# A minibinder against a DUF3617 family protein

The binder covers a stretch of the target's beta strands, together with the neighboring loops and a short helical segment. This surface mixes acidic and basic side chains with small polar residues and exposed aromatic rings. The target is a DUF3617 family protein from Pseudomonadota, possibly a single domain of it, and the binder is a three-helix design of 72 residues.

Target sequence: MSGHRGFMRKLTFRNVMVAGAAMLLAGPLTGYGQNSASADTTVEALPLKRGYYVRSGTPCNRASRADVFSLVTRKGMNLNCTFKKIEKTGATTYRVTQECSSSGAAWGRPDEIETSTDTYEIPNETSYNVTYDGGYQASARYCAQSSMSPEYRSNDISDLIK

Starting binder: SSLYMYFKQQIYQFRYDFQILKKSGASKEDLEELEKEIEEAKELYKKVKLSEEDRKKIEEELKEVEEMIKKN

Co-folded model of the target and the binder:
């Protein structure tokens, strides 16, 4: 009971599941693989370093929950998502289909499960631009866990990013 | 869309955080921090294109959380 000071912050491990959505620094970077001149090639993984990705322009050690856009794992762009298909659509562009859960059961709500396809541009191993269904765009870049704010530094993510 | 699913999870997280704060005897500072995070999320929702159906669902869930907090 007396541990309530900062408890909200210490729930950050659960926020790892929430951090996958692109918030919201819109990049106008739209050059995504709408060109189908070559057959799209299914690949096994995105060429991204696994770990935390933070809104481009926000310092790693000052990222709020809303600024942490993803925890890229072997299995998905977040803990609540699983890659179903990854298609390379251009030199640096990918069409990524994932099945994601709202995780509603953990909150006393029905789980909602959706499969969705988003477009990623990945100019290097440590940054991405994503275009979601409906055209919204966001940009994120890798932050080493040791550079994150304290609540993220304490998470044990080693098994998730192998 | 994966953005809709993310917003849904974010709102569920706010609900859980409030329930924990209420159960543990939250300080004023803890509640103010939660309210600040909720307001930041609302500004984000305004900038995002969602279907009308998805937007209504998000707004309804968020309103429920805000009403829970107000009753405290």
């Amino acid at each position: 009971m007396s541990g309530h000071r900062g408890f909200m912050r210490k729930l950050t491990f659960r926020n790892v599941m929430v951090a996958g959505a692109a918030m919201l620094l819109a990049g106008p970077l739209t050059g995504y693989g709408q060109n189908s001149a070559s057959a799209d090639t299914t690949v096994e993984a995105l060429p991204l370093k696994r770990g935390y990705y933070v809104r481009s322009g926000t310092p790693c050690n000052r990222a709020s929950r809303a600024d942490v856009f993803s925890l890229v794992t072997r299995k998905g762009m977040n803990l609540n998502c699983t890659f179903k298909k990854i298609e390379k659509t251009g030199a640096t562009t990918y069409r990524v289909t994932q099945e994601c859960s709202s995780s509603g059961a953990a909150w006393g709500r029905p789980d909602e499960i959706e499969t969705s396809t988003d477009t990623y541009e990945i100019p290097n191993e440590t940054s991405y631009n994503v275009t979601y269904d409906g055209g919204y765009q966001a940009s994120a870049r890798y932050c080493a866990q040791s550079s994150m704010s304290p609540e993220y530094r304490s998470n044990d993510i080693s098994d998730l990013i192998k | 869309s994966s953005l809709y699913m993310y917003f849904k999870q974010q709102i569920y997280q706010f609900r859980y955080d409030f329930q924990i704060l209420k159960k543990s005897g939250a300080s004023k500072e803890d509640l103010e921090e939660l309210e600040k995070e909720i307001e930041e999320a609302k500004e984000l929702y305004k900038k995002v294109k969602l279907s009308e159906e998805d937007r209504k669902k998000i707004e309804e869930e968020l309103k429920e959380v805000e009403e829970m907090i107000k009753k405290n």

All structures and outcomes here come from computer prediction, with nothing measured in the laboratory. Each variant carries two binder substitutions, made on the running best and judged against it, so their separate effects are usually uncertain.

## Helix 1 and its flanking helices

The first variant combines Y6K in helix 1 with K47E in helix 2. Tyr6 only grazes the target's Arg65, and Lys47 its Tyr136. The pair is predicted to improve binding, and both substitutions are carried forward. Lys6 lies against the target's Phe69 and hydrogen-bonds to the backbone of Val68, while Glu47 forms a salt bridge with target Arg55. Two marginal contacts become specific ones, which plausibly outweighs the loss of binder Tyr16's hydrogen bond to target Arg14.

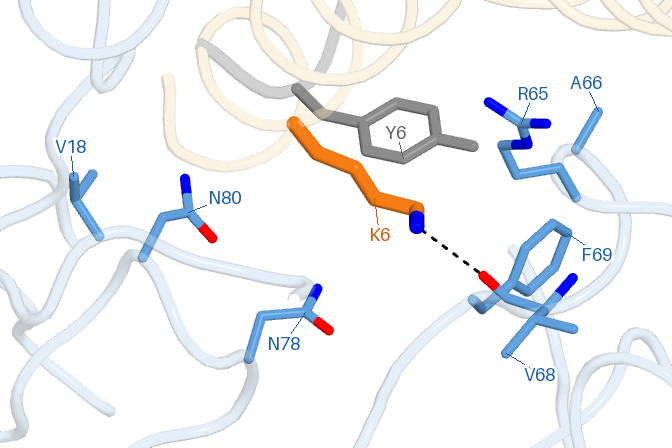
Y6K near target Arg65, Val68 and Phe69, with the old side chain gray, the new one orange and the target's residues blue. These views use one predicted model apiece and draw its polar contacts as dashes; the description keeps to bonds found in a majority of the models.

F14E replaces a helix 1 ring resting on the target's Arg65, and E64N removes a helix 3 salt bridge to its Arg109. Against the running best, predicted binding is weaker. The model cannot place this variant reliably. Glutamate might seem a natural partner for arginine, but losing the ring's broad contact, the distant charge pair, or both may cost more.

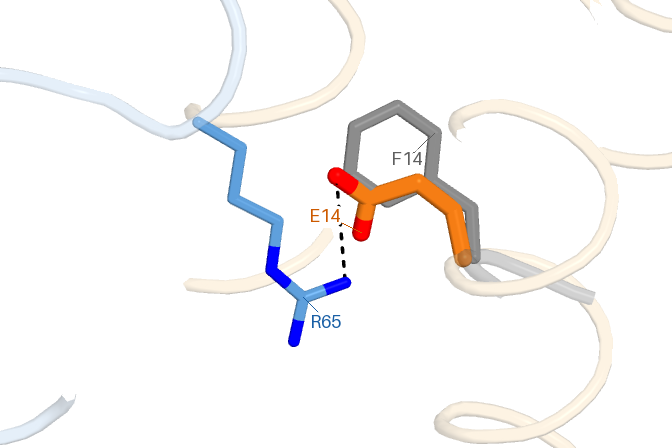
F14E beside target Arg65.

Y4E changes a helix 1 tyrosine that leans on and hydrogen-bonds to the target's Glu112, while E33I changes a helix 2 residue with no stable target contact. The binder bearing them is predicted to stick less well than the running best. Ile33 finds no partner, and Glu4 sits near target Glu114, where like charges probably repel. Binder Lys6 also loses its backbone hydrogen bond.

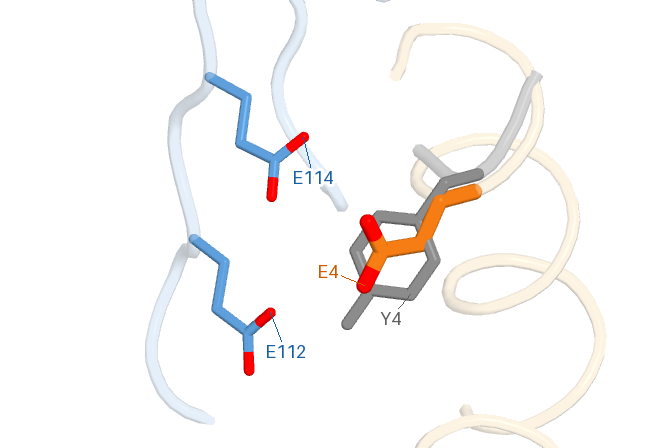
Y4E beside target Glu112 and Glu114.

## The target's Trp107 loop and Arg65

Y12W enlarges a helix 1 ring nestled among the target's Ser102, Gly104, Trp107 and Arg109, and E61Q neutralizes a helix 3 partner of that arginine. Together they are expected to impair binding severely. No dependable pose emerges. Tryptophan may be too bulky for the loop, and glutamine cannot keep the salt bridge.

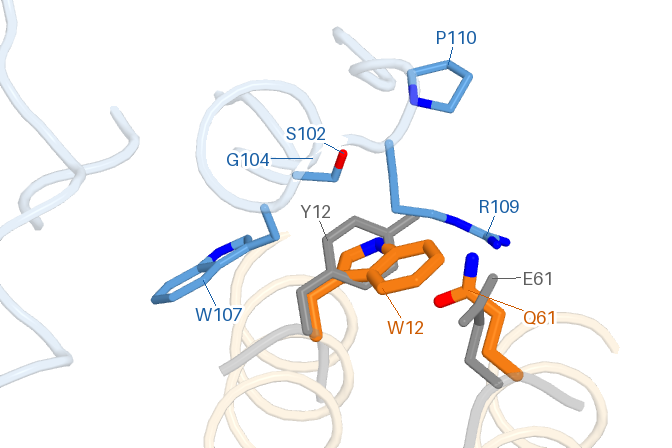
Y12W and E61Q around target Ser102, Gly104, Trp107 and Arg109.

D17M replaces a helix 1 aspartate salt-bridged to the target's Arg65, alongside K57N at a helix 3 position with no lasting contact. Predicted binding is about equivalent to the running best, and neither substitution is kept. Met17 lies along Arg65, Asn57 brushes target Glu112, and the pose shifts. Binder Arg15 and Gln19 gain contact with target Trp107 as Gln13 loses it and Lys6 gives up its hydrogen bond, so gains and losses may cancel.

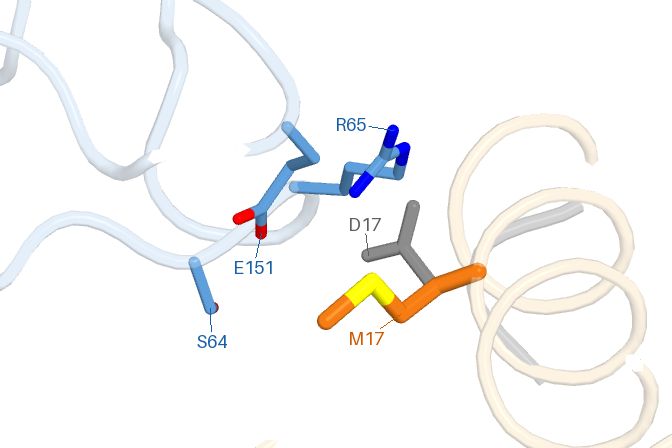
D17M near target Ser64 and Arg65, with the old binder laid onto the new pose.

Q13E alters a helix 1 glutamine touching the target's Trp107, and E47K restores the starting lysine in place of the salt bridge to target Arg55. This binder is expected to stick about as well as the running best, which stays unchanged. Glu13 contacts target Thr12 and Trp107 and forms a salt bridge with Arg65, while Lys47 just reaches Tyr136. One charge pair may simply compensate for the other.

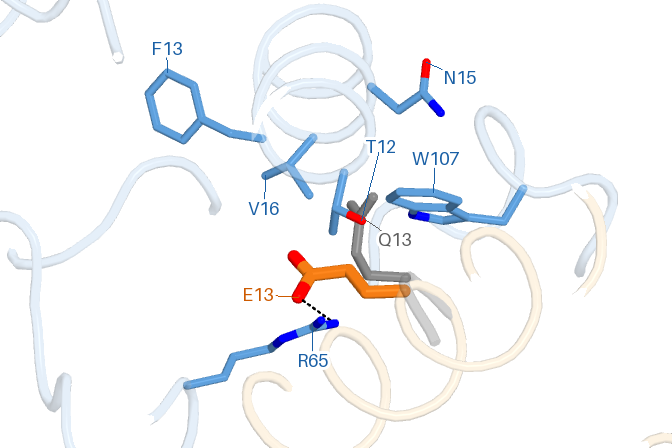
Q13E among target Thr12, Arg65 and Trp107.

## The binder's N-terminal region and the strands

S1Y changes the terminal serine, which makes a backbone hydrogen bond with the target's Glu114. M5K replaces a helix 1 methionine lying across target Cys100, Ser101, Ser102, Glu112 and Glu114. The pair is predicted to impair binding greatly. The variant has no trustworthy placement. Despite the nearby acids, lysine may be costly to bury against these strands, though the bulky Tyr1 could also be responsible.

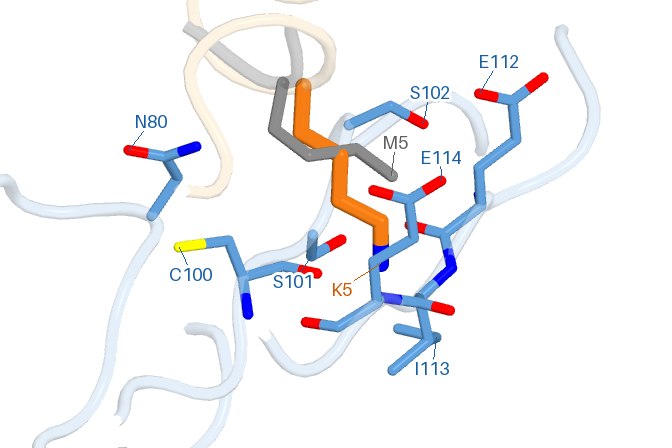
M5K near target Cys100, Ser102, Glu112 and Glu114, with the variant laid onto the earlier design's pose.

L3R and Y16L both fall in helix 1, where Leu3 rests against the target's Tyr132 and Tyr136, and Tyr16 against its Trp107. Compared with the running best, predicted binding is far weaker. The model settles on no convincing arrangement. A charge replaces a hydrophobic contact at one site and an aromatic pairing disappears at the other, and either could matter.

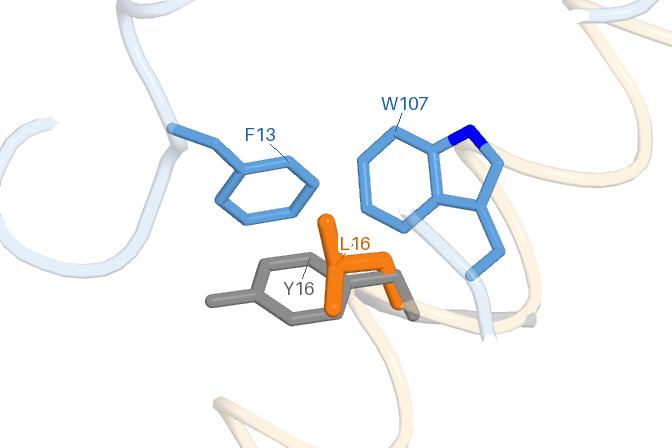
Y16L near target Phe13 and Trp107, with the variant laid onto the earlier design's pose.

L3K changes the same leucine, now with Q13R at the glutamine beside target Trp107. The resulting binder is predicted to stick much worse than the running best. Its position is again uncertain. Lysine probably suits the tyrosine patch poorly, and Arg13 would bring positive charge near target Arg65.

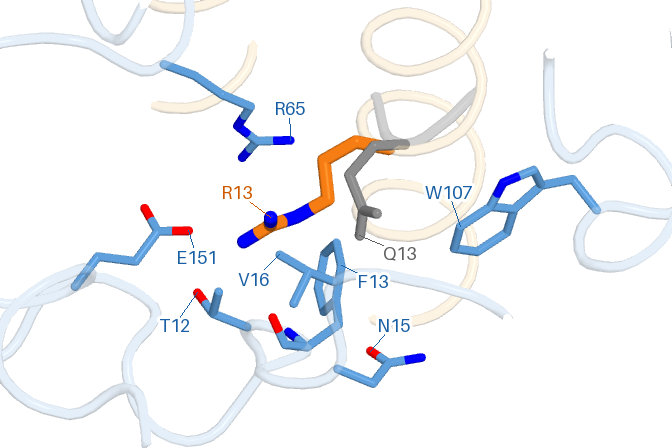
Q13R near target Arg65 and Trp107, with the variant laid onto the earlier design's pose.

L3F offers the two target tyrosines a ring in place of leucine, while L21S changes a helix 1 residue with no steady partner in the running best. The pair is expected to impair binding. Phe3 touches Tyr132 but loses Tyr136, and Ser21 skims target Met8. Shape appears to matter at position 3 as well as hydrophobicity.

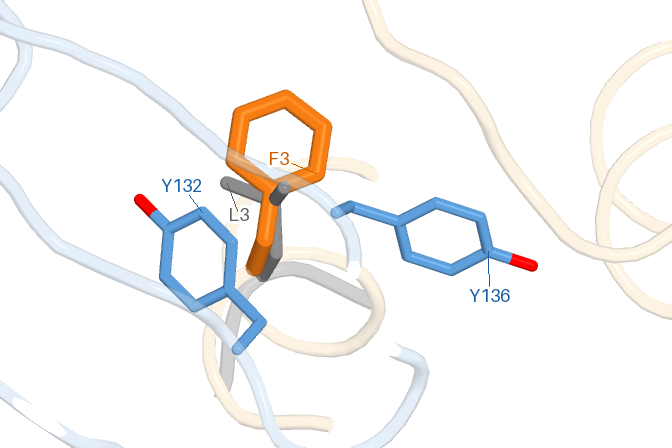
L3F beside target Tyr132 and Tyr136.

K6F removes the lysine that meets the target's Val68 backbone and Phe69, and D30A changes a helix 2 residue with no regular target contact. Set against the running best, computed binding is weaker. The pose is unresolved. Phenylalanine has no side-chain hydrogen-bond donor, which makes position 6 the likelier cause.

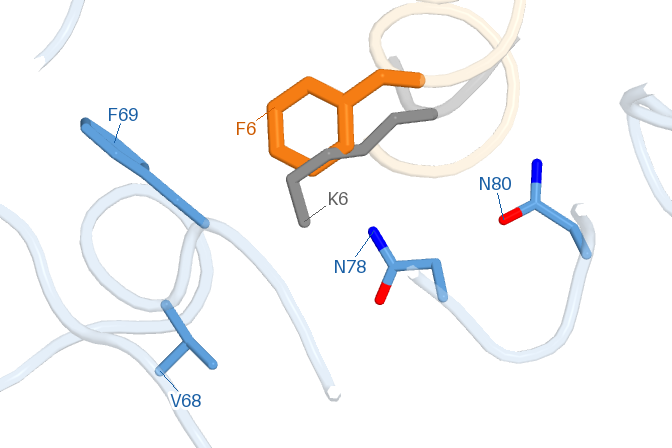
K6F near target Val68, Phe69, Asn78 and Asn80.

Q9N shortens a helix 1 glutamine that touches the target's Asn80 and hydrogen-bonds to its Ser103. K49P changes a loop residue at the edge of target Gly134 and Tyr136. The binder bearing both is predicted to stick better, and it becomes the running best. Asn9 hydrogen-bonds to target Ser102 and the Ser101 backbone, and Pro49 sits against Tyr136. Binder Arg15 and Gln19 take over from Gln13 on target Trp107. The shorter amide may fit the strand more closely, while proline may stiffen its loop and supply a nonpolar contact.

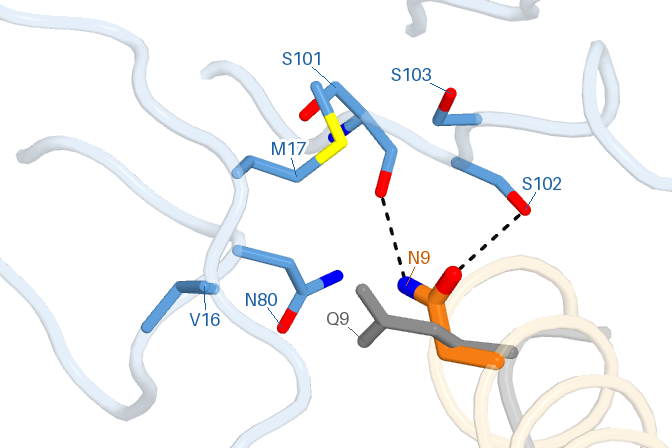
Q9N near target Asn80, Ser101, Ser102 and Ser103.

L3F is tested again at the target's tyrosine pair, this time with E40M, which replaces a helix 2 glutamate hydrogen-bonded to target Ser64. The combination is predicted to impair binding sharply. Phe3 once more reaches only Tyr132, and Met40 touches Ser64 without the hydrogen bond. The repeated loss of Tyr136 suggests that leucine spans the pair better, and the missing polar contact may add to the penalty.

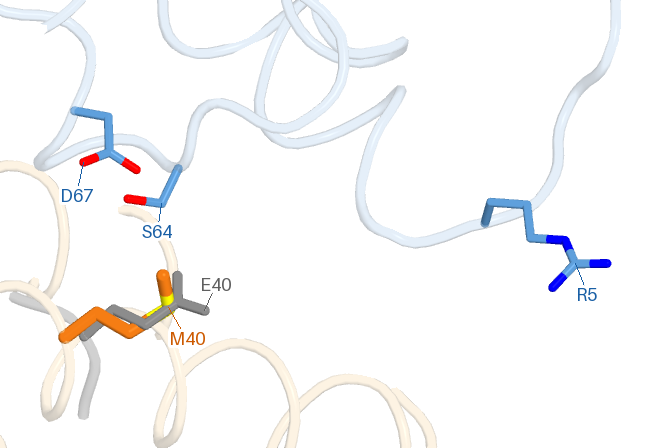
E40M near target Arg5, Ser64 and Asp67.

K8R changes a helix 1 lysine that touches the target's Ser102 and pairs with its Glu112. N9L replaces the asparagine bonded to target Ser101 and Ser102. Relative to the running best, predicted binding is weaker. Arg8 keeps the lysine's contacts, whereas Leu9 rests on target Asn80 and makes no hydrogen bonds. Losing the polar group at position 9 is the more plausible explanation.

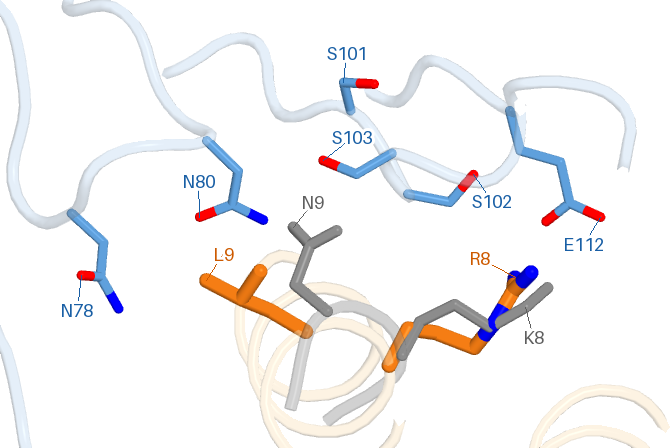
N9L and K8R near target Asn80, Ser101, Ser102 and Glu112.

Y4H replaces the tyrosine bonded to the target's Glu112, and L21Y enlarges a residue with no consistent partner. This binder is expected to stick far worse than the running best. His4 hydrogen-bonds to target Glu114 instead, and Tyr21 remains unengaged. As with Y4E, the Glu112 contact is lost, although that hardly explains the size of the drop.

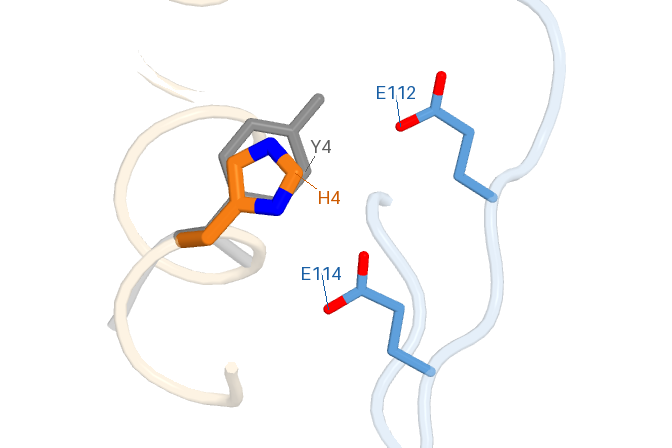
Y4H beside target Glu112 and Glu114.

## The target's arginines and the strand surface

R15M removes a helix 1 arginine that lies on the target's Trp107 but close to the like-charged Arg109. E61N replaces a glutamate salt-bridged to that same arginine. The pair is expected to impair binding substantially. Met15 still touches Trp107, and Asn61 hydrogen-bonds to Arg109. Any relief from repulsion seems outweighed by losing the salt bridge or the attraction between arginine's charge and the tryptophan ring.

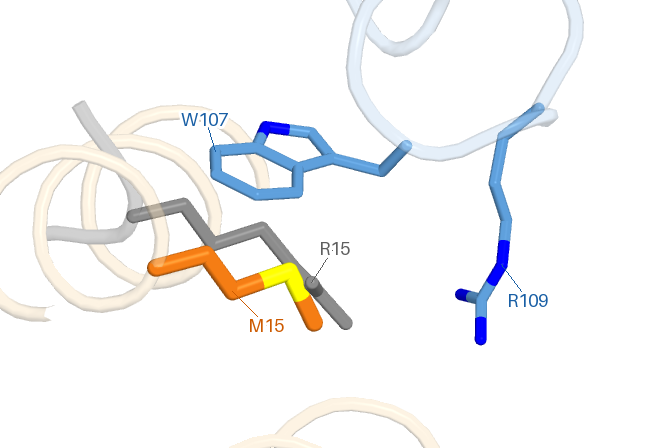
R15M beside target Trp107 and Arg109.

S1N changes the residue whose backbone bonds to the target's Glu114, while K6F removes a lysine now hydrogen-bonded to the backbone of target Val68 and Phe69. Against the running best, modelled binding is much weaker. Asn1 keeps its bond, but the pose shifts and Phe6 meets target Met17, Val18 and Ala19. Binder Arg15 and Gln19 leave target Trp107. Lys6 probably helps hold helix 1 in register.

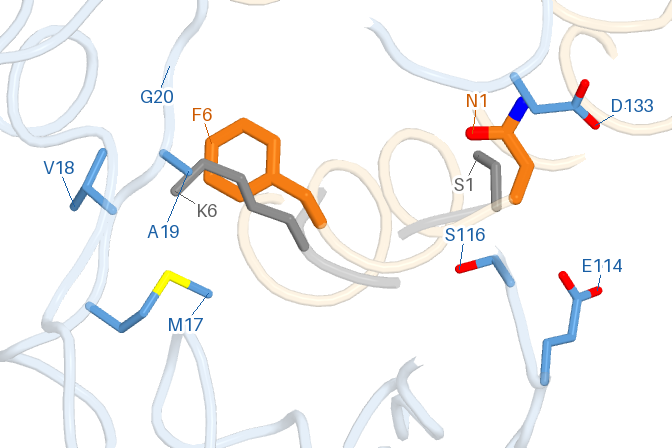
K6F and S1N with target Met17, Val18, Ala19 and Glu114.

F14V shrinks the ring resting on the target's Arg65, and E29Q changes a helix 2 residue with no settled contact. The binder carrying them is predicted to stick far less well than the running best. Val14 hardly reaches Arg65, Gln29 gains nothing, and binder Lys6 loses its hydrogen bond to target Phe69. Together with F14E, this suggests that the arginine favors a large flat neighbor here.

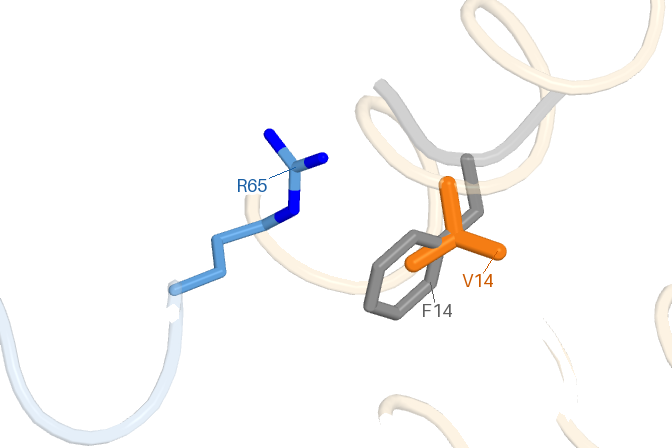
F14V beside target Arg65.

M5H replaces the methionine spread over target residues Cys100 to Ser102 and Glu112 to Glu114. Q13E changes a glutamine that now only brushes target Thr12 and Arg65. The pair is predicted to improve binding greatly, and both are kept. His5 covers much the same surface and adds hydrogen bonds to Ser102 and Glu114, while Glu13 forms a salt bridge with Arg65. Binder Lys57 also pairs with target Glu112, and binder Glu47 hydrogen-bonds to target Tyr136. Unlike lysine, histidine can offer polar groups on a compact, uncharged ring. Q13E comes without E47K this time, so either new residue may account for the gain.

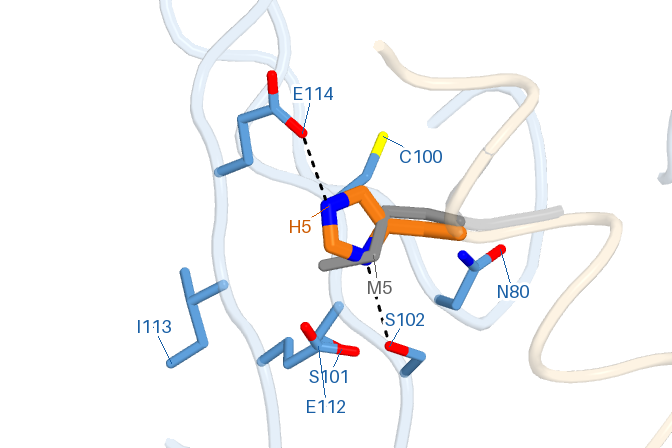
M5H among target Cys100, Ser101, Ser102, Glu112, Ile113 and Glu114.

## What the target favors

This last variant is the best overall. It carries M5H, Y6K, Q9N, Q13E, K47E and K49P, has a confidently modelled interface, and is predicted to bind far better than the starting design.

Final binder: SSLYHKFKNQIYEFRYDFQILKKSGASKEDLEELEKEIEEAKELYKEVPLSEEDRKKIEEELKEVEEMIKKN

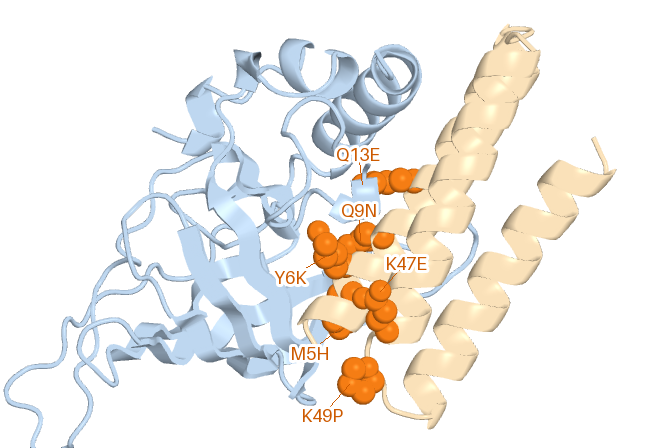
The final complex, with the target pale blue, the binder pale orange and the side chains that differ from the start as orange spheres.

The predictions favor an interface carried mainly by helix 1. Against the strands, they prefer binder side chains that both fit closely and form hydrogen bonds: tyrosine at position 4, histidine at 5, lysine at 6 and asparagine at 9. The target's Tyr132 and Tyr136 seem best served by binder Leu3, with Pro49 alongside.

Around the target's Trp107 loop, the favored binder keeps Tyr12, Arg15 and Tyr16, with Glu61 and Glu64 facing target Arg109. Target Arg65 appears to want both a ring, from binder Phe14, and acidic neighbors, supplied by Glu13, Asp17 and Glu37. The acid at 17 looks replaceable, while the hydrogen bond from binder Glu40 to target Ser64 may be worth keeping.

The predictions argue against a positive charge or phenylalanine at binder position 3, glutamate or histidine at 4, lysine at 5, phenylalanine at 6, leucine at 9, tryptophan at 12 and arginine at 13. They also disfavor losing the ring at 14 or neutralizing the helix 3 acids. Because every substitution is tested with a partner, these preferences are firmest where they recur, at positions 3, 4, 6, 14 and 61.